# Interface mutations in a nanobody designed against a bacterial DNA repair methyltransferase

The target was a methylated-DNA--[protein]-cysteine S-methyltransferase from Alcaligenaceae, or possibly one domain of it. Its binding site comprised two helical segments and neighbouring loops, with hydrophobic side chains set among charged ones.

Target sequence: MAIFLRTRDELAEYFDGTRQMFSVPLLLEGSAFQKKVWRALLDIPYGEYVSYGDIAVAVGMQRKHARPVGTAVGQNPITIIVPCHRVLAGSGRLNGYTGGLDRKLALLQREGFDLH

Starting nanobody (VHH, 125 residues): QVQLVESGGGSVQAGGSLRLSCAASGRTISDYNMAWFRQAPGKERENVAVIRFIAGRTYYAESVKGRFTISRDNAKNTVYLQMNSLKPEDTAVYYCAAEETPSGGEPTPETMAYWGQGTQVTVSS

None of these binders was made or assayed, and all structures and binding effects were computed. Residues are numbered sequentially along each chain, not by an antibody scheme.

In the starting model, binder Asn33, Arg52, Phe53, Ile54 and Pro102 surrounded target Asp43, while binder Arg57 and Tyr59 engaged target Glu48. Each variant was built from and compared with the current lead, initially the starting design.

## The CDR1 edge and the helical face

The first variant carried Ser30→Phe in CDR1, where serine had no stable target contact. The result was a gain in predicted affinity, and the variant became the current lead. Phe30 rested against target Gly60, suggesting that the ring covered exposed backbone beyond the reach of serine. Binder Asp31 also gained a salt bridge to target Arg39.

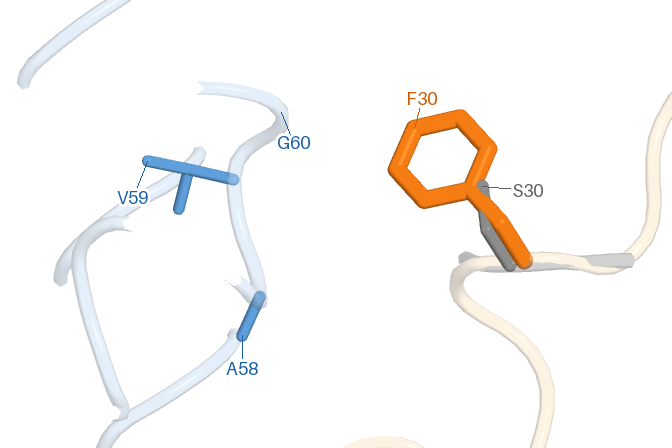
Ser30→Phe, with the old side chain in gray, the new one in orange and target Ala58, Val59 and Gly60 in blue. Throughout, dashed lines are the polar contacts of just the one model drawn; the discussion ignores those that don't recur across predictions.

Phe53→Leu replaced a CDR2 ring that lay against target Ala40, Asp43 and Ala58. The mutation was predicted to be detrimental to binding and was discarded. Leucine only grazed Asp43 and Ala58, and the salt bridge from binder Asp31 to target Arg39 disappeared. The smaller side chain probably could not span the two helices as the ring had.

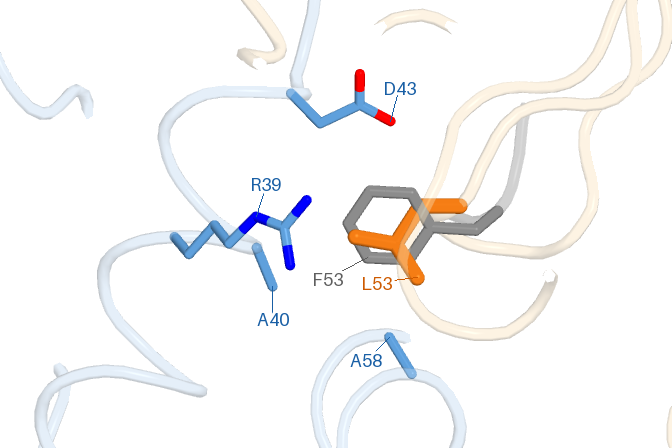
Phe53→Leu beside target Arg39, Ala40, Asp43 and Ala58.

## CDR3 and CDR2 along the target loops

Ser103→Arg lengthened a CDR3 residue that lightly touched target Met21, Leu42 and Asp43. In predicted binding, the variant was about indistinguishable from the current lead, which was retained. Arginine packed against target Met21 and Leu26 and hydrogen-bonded to the backbone of Phe22 and Val24. The cost of ordering and desolvating a long, charged side chain may have offset these contacts.

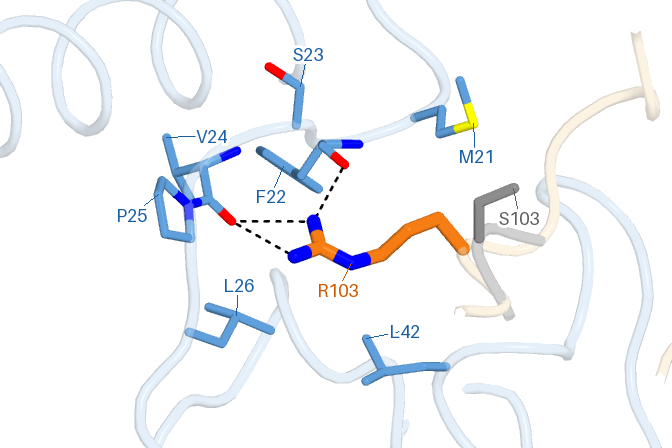
Ser103→Arg with target Met21 through Leu26, and Leu42.

Phe53→Asn, Ser103→Thr and Gly104→Asn together altered the ring on the helical face, the lightly engaged serine and a glycine whose backbone hydrogen-bonded to that of target Leu42. They yielded a far looser predicted binder and were dropped. The variant could not be placed reliably on the target. Losing the ring or the glycine could plausibly have done harm, but this comparison did not separate the mutations.

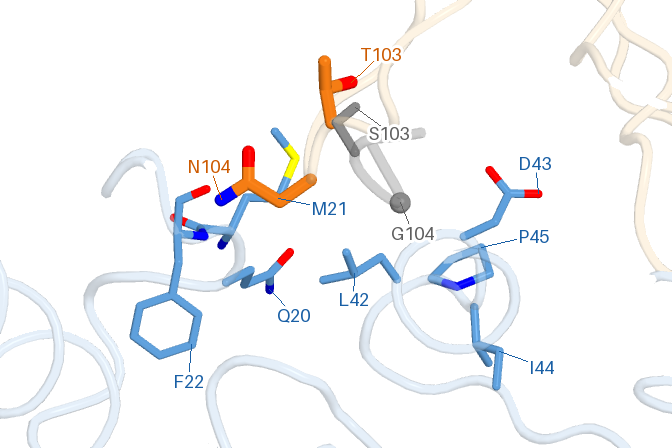
Gly104→Asn and Ser103→Thr, superposed on the earlier design's pose, near target Met21, Leu42 and Asp43.

Arg57→Lys changed a CDR2 residue that formed a salt bridge with target Glu48 and a hydrogen bond to the backbone of Tyr49. The variant underperformed the current lead in modelled binding and was set aside. Lysine lay against Glu48 and kept the salt bridge, but lost the backbone bond. The branched guanidinium group of arginine apparently served both partners better than a single amine could.

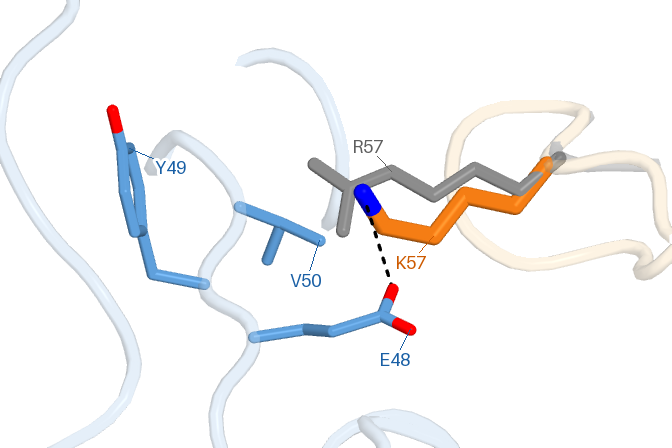
Arg57→Lys beside target Glu48, Tyr49 and Val50.

Ser103→Phe placed a ring where serine had skimmed target Met21, Leu42 and Asp43. Predicted affinity fell, so serine stayed. Phenylalanine made only marginal contact with Met21 and Leu42. Elsewhere, binder Ile54 gained a backbone hydrogen bond to target Asp43, and binder Glu99 no longer sat near that like charge. Both shifts looked favorable, so the contacts did not explain the loss.

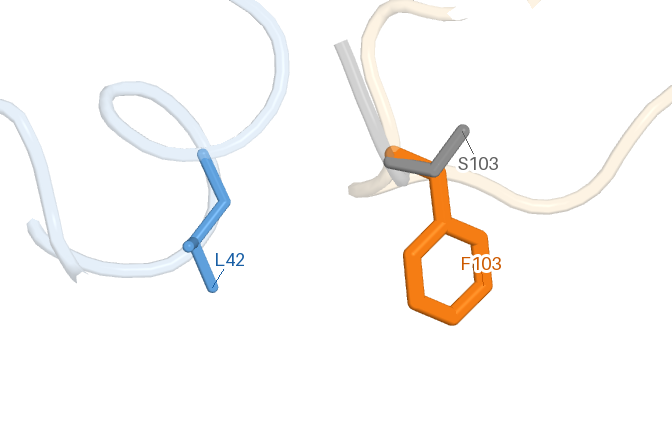
Ser103→Phe near target Leu42.

## The surface around target Asp43

Ile54→Tyr enlarged a CDR2 side chain nestled against target Asp43, Val50 and Ile55. It was predicted to be severely detrimental to binding and was not kept. No dependable binding geometry emerged, possibly because the space between the helices could not accommodate a phenol ring.

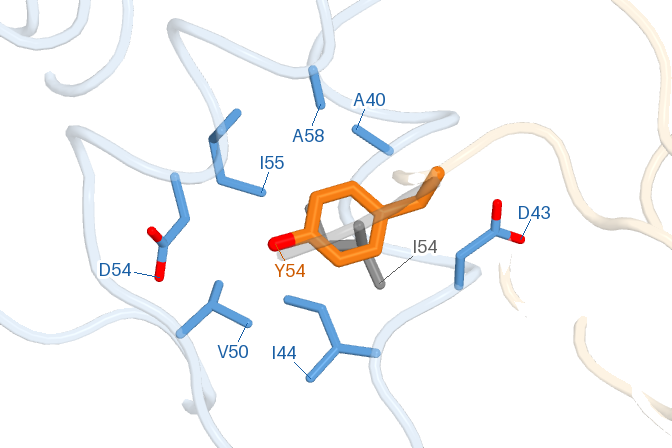
Ile54→Tyr among target Asp43, Val50, Ile55 and Ala58.

The next variant combined Arg52→Asn, Pro102→Asn and Ser103→Met. Arg52 had formed a salt bridge with target Asp43 and contacted Pro45, Pro102 had rested on target Arg39 and Asp43, and Ser103 had made only glancing contacts. The variant was predicted to be far looser than the current lead and was rejected. Its pose was uncertain. Removing a charge pair and a rigid proline was a plausible cause, although no mutation could be blamed individually.

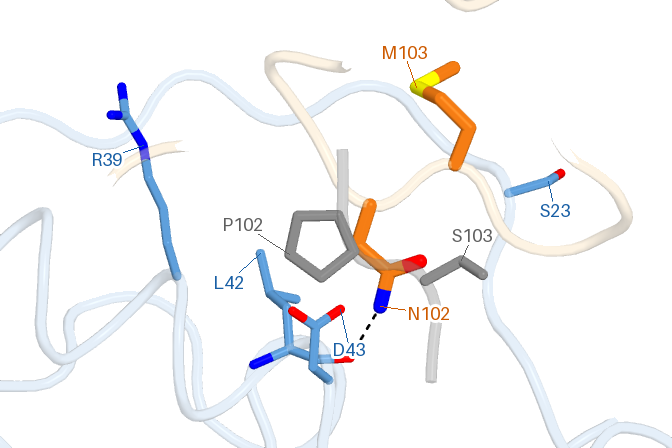
Pro102→Asn and Ser103→Met with target Ser23, Arg39, Leu42 and Asp43.

Gly104→Asn was then made alone, at the backbone hydrogen bond to target Leu42. It yielded a much looser predicted binder, and glycine was retained. The complex could not be modelled with confidence. This close backbone approach may have required either the absence of a side chain or a conformation readily adopted only by glycine.

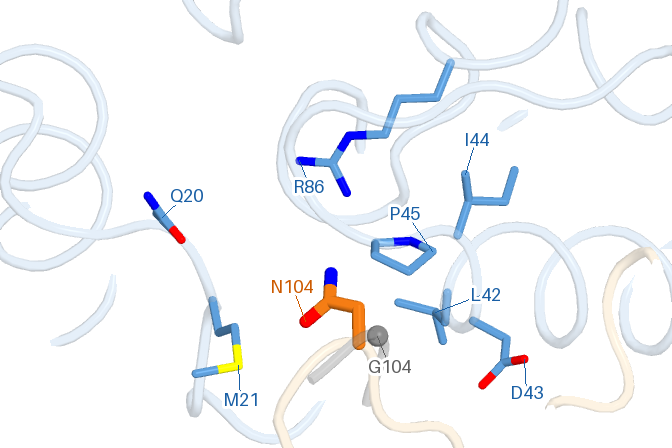
Gly104→Asn near target Met21, Leu42, Asp43 and Pro45.

Ile54→Lys introduced a positive charge where isoleucine met target Asp43, Val50 and Ile55. Computed binding fell far below that of the current lead, which stood. No reliable pose was found. Despite the acidic residue nearby, a long, charged side chain probably suited this largely nonpolar recess poorly.

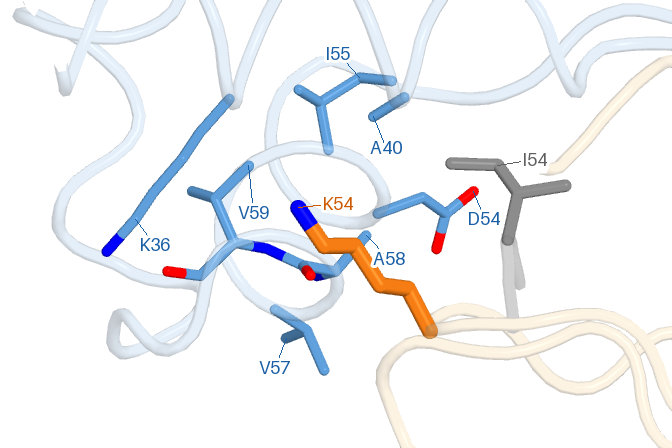
Ile54→Lys, superposed on the earlier design's pose, with target Ala40, Asp54, Ile55 and Ala58.

Ile54→Val shortened the same side chain by one carbon. Predicted affinity rose, and this variant, which also carried Phe30, became the current lead. Valine kept the contacts with target Asp43 and Val50, gave up Ile55 and added Ala40 and Ala58. A more compact hydrophobic group seemed to let CDR2 settle against both helices.

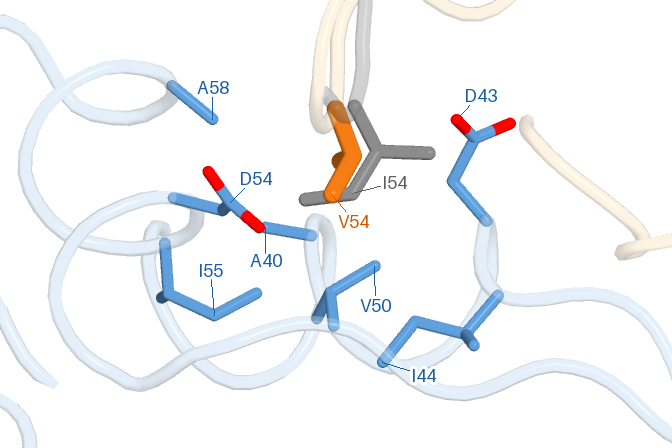
Ile54→Val among target Ala40, Asp43, Val50 and Ala58.

Ala55→Gln extended the adjacent binder residue, which lay against target Asp54. The mutation was predicted to impair binding and was not adopted. Glutamine contacted target Val50 and Asp54 and hydrogen-bonded to the latter. However, binder Val54 lost its packing with target Val50, and binder Tyr59 lost its hydrogen bond to target Glu48. The added bulk probably cost its neighbours more than it contributed.

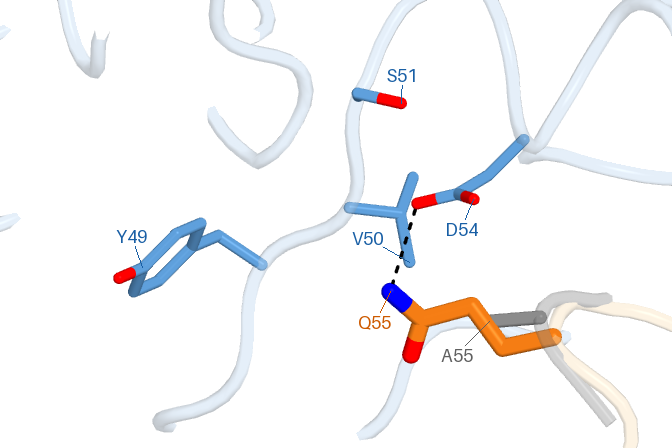
Ala55→Gln beside target Tyr49, Val50, Ser51 and Asp54.

## The flanks at target Arg39 and Met21

Glu99→Asp, Glu100→Gln and Gly105→Gln were combined in CDR3. Glu99 had sat near the like-charged target Asp43, Glu100 had made a backbone hydrogen bond to target Arg39, and Gly105 had brushed target Met21. Predicted binding was far looser than for the current lead, and none was kept. Asp99 had no persistent contact, Gln100 preserved the backbone bond and Gln105 packed against Met21, while binder Val54 lost its packing with target Ala58. These modest shifts did not account for so large a loss.

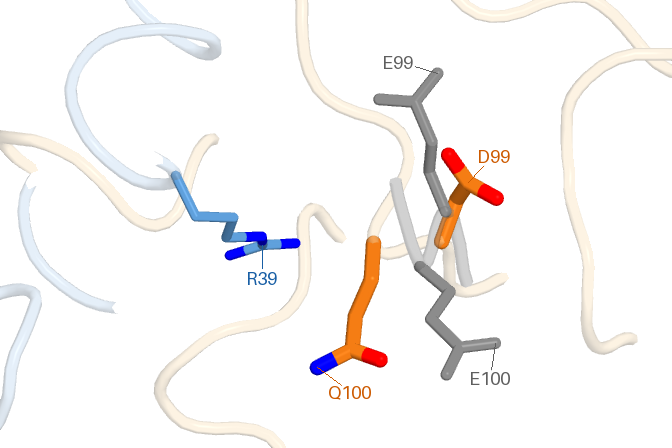
Glu100→Gln and Glu99→Asp near target Arg39.

Tyr32→His changed a CDR1 residue with no consistent target contact. It yielded a binder predicted to be roughly equivalent to the current lead, and tyrosine stayed. Histidine only just reached target Arg39, consistent with a peripheral position.

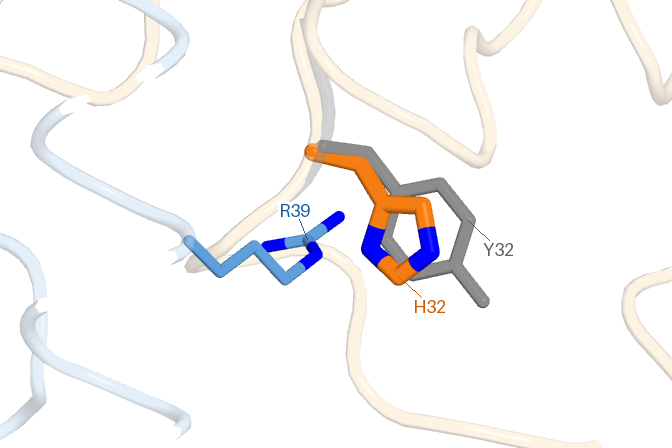
Tyr32→His near target Arg39.

Ser103→Thr, Glu106→Pro and Pro107→Phe were introduced together. The serine had lightly touched target Met21 and Leu42, and the other two residues had no stable contacts. The variant outperformed the current lead in predicted binding and replaced it. Pro106 packed against target Met21, while Thr103 remained marginal and Phe107 made no lasting contact. In CDR2, Phe53 gained packing with target Arg39, Tyr59 gained packing with target Glu48, and Val54 formed a backbone hydrogen bond to target Asp43. A reshaped CDR3 may have improved the overall seating, but no single mutation could be credited.

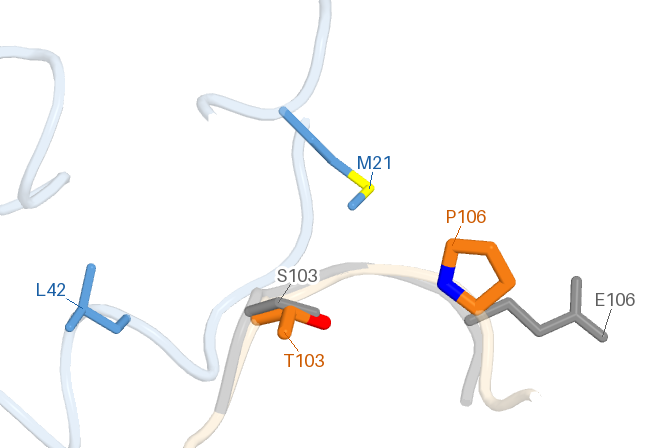
Ser103→Thr and Glu106→Pro with target Met21 and Leu42.

## The recess between the helices and its rim

Val54→Leu enlarged the binder residue that contacted target Ala40, Asp43, Val50 and Ala58. The result was a loss of predicted affinity, so valine remained. Leucine touched target Asp43, Ile44, Val50, Asp54 and Ile55, but lost Ala40, Ala58 and the backbone hydrogen bond to Asp43. Binder Arg52 also ceased to pack against Asp43. The larger, differently branched side chain probably shifted CDR2.

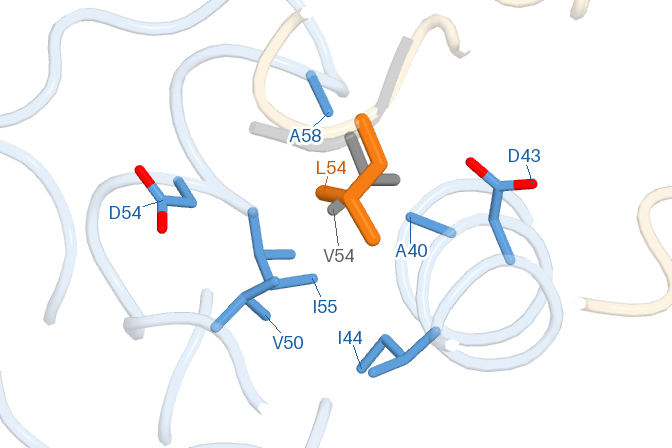
Val54→Leu among target Ala40, Asp43, Ile44, Val50, Asp54, Ile55 and Ala58.

Glu100→Lys reversed the charge of a CDR3 residue that made a backbone hydrogen bond to target Arg39. It was predicted to be about neutral for binding and was not carried forward. The bond persisted, as it had with glutamine, suggesting that this contact depended little on the side chain.

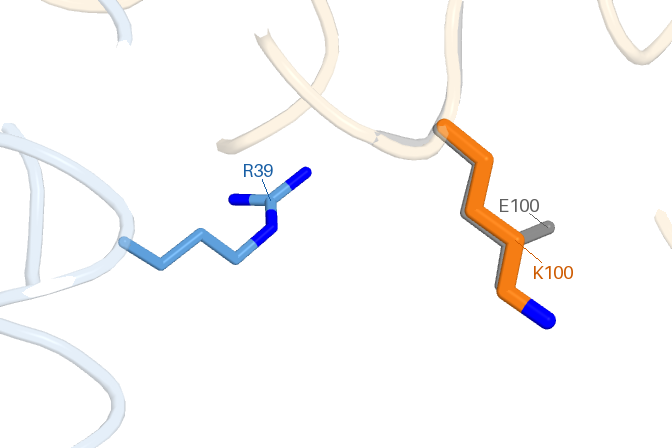
Glu100→Lys near target Arg39.

## The interface as a whole

The best design carried Ser30→Phe, Ile54→Val, Ser103→Thr, Glu106→Pro and Pro107→Phe. Its predicted binding was far better than that of the starting nanobody, and its interface was modelled with confidence.

Final sequence: QVQLVESGGGSVQAGGSLRLSCAASGRTIFDYNMAWFRQAPGKERENVAVIRFVAGRTYYAESVKGRFTISRDNAKNTVYLQMNSLKPEDTAVYYCAAEETPTGGPFTPETMAYWGQGTQVTVSS

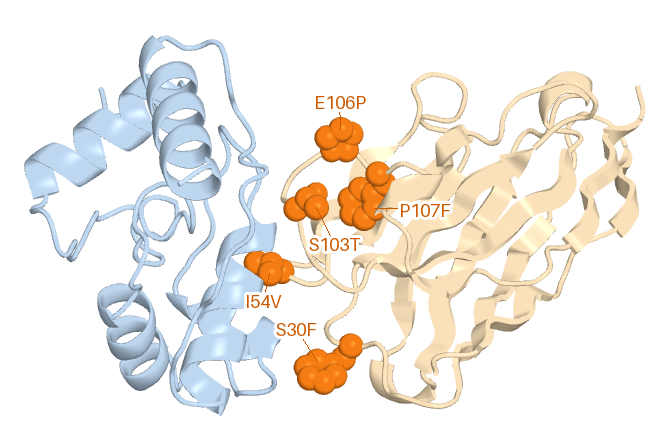
The final complex, with the target in pale blue, the binder in pale orange and the side chains that differ from the start as orange spheres.

The predictions favored a binder with an aromatic ring at position 53 and a compact hydrophobic residue at 54, where valine did best of those tried. Around these, the preferred design kept a small Ala55, Asn33 and Arg52 facing target Asp43, and Arg57 and Tyr59 facing target Glu48. In CDR3, it kept Pro102 against the helix and Gly104 at the backbone of target Leu42. At the edges, the models favored Phe30 over target Val59 and Gly60, and the Thr103, Pro106 and Phe107 combination, with the proline against target Met21.

The predictions argued against bulky or positively charged residues at binder position 54, and against leucine at 53, glutamine at 55, lysine at 57, phenylalanine at 103 and asparagine at 104. Extra contacts from a longer side chain did not ensure better predicted binding, particularly when they disturbed the fit of CDR2.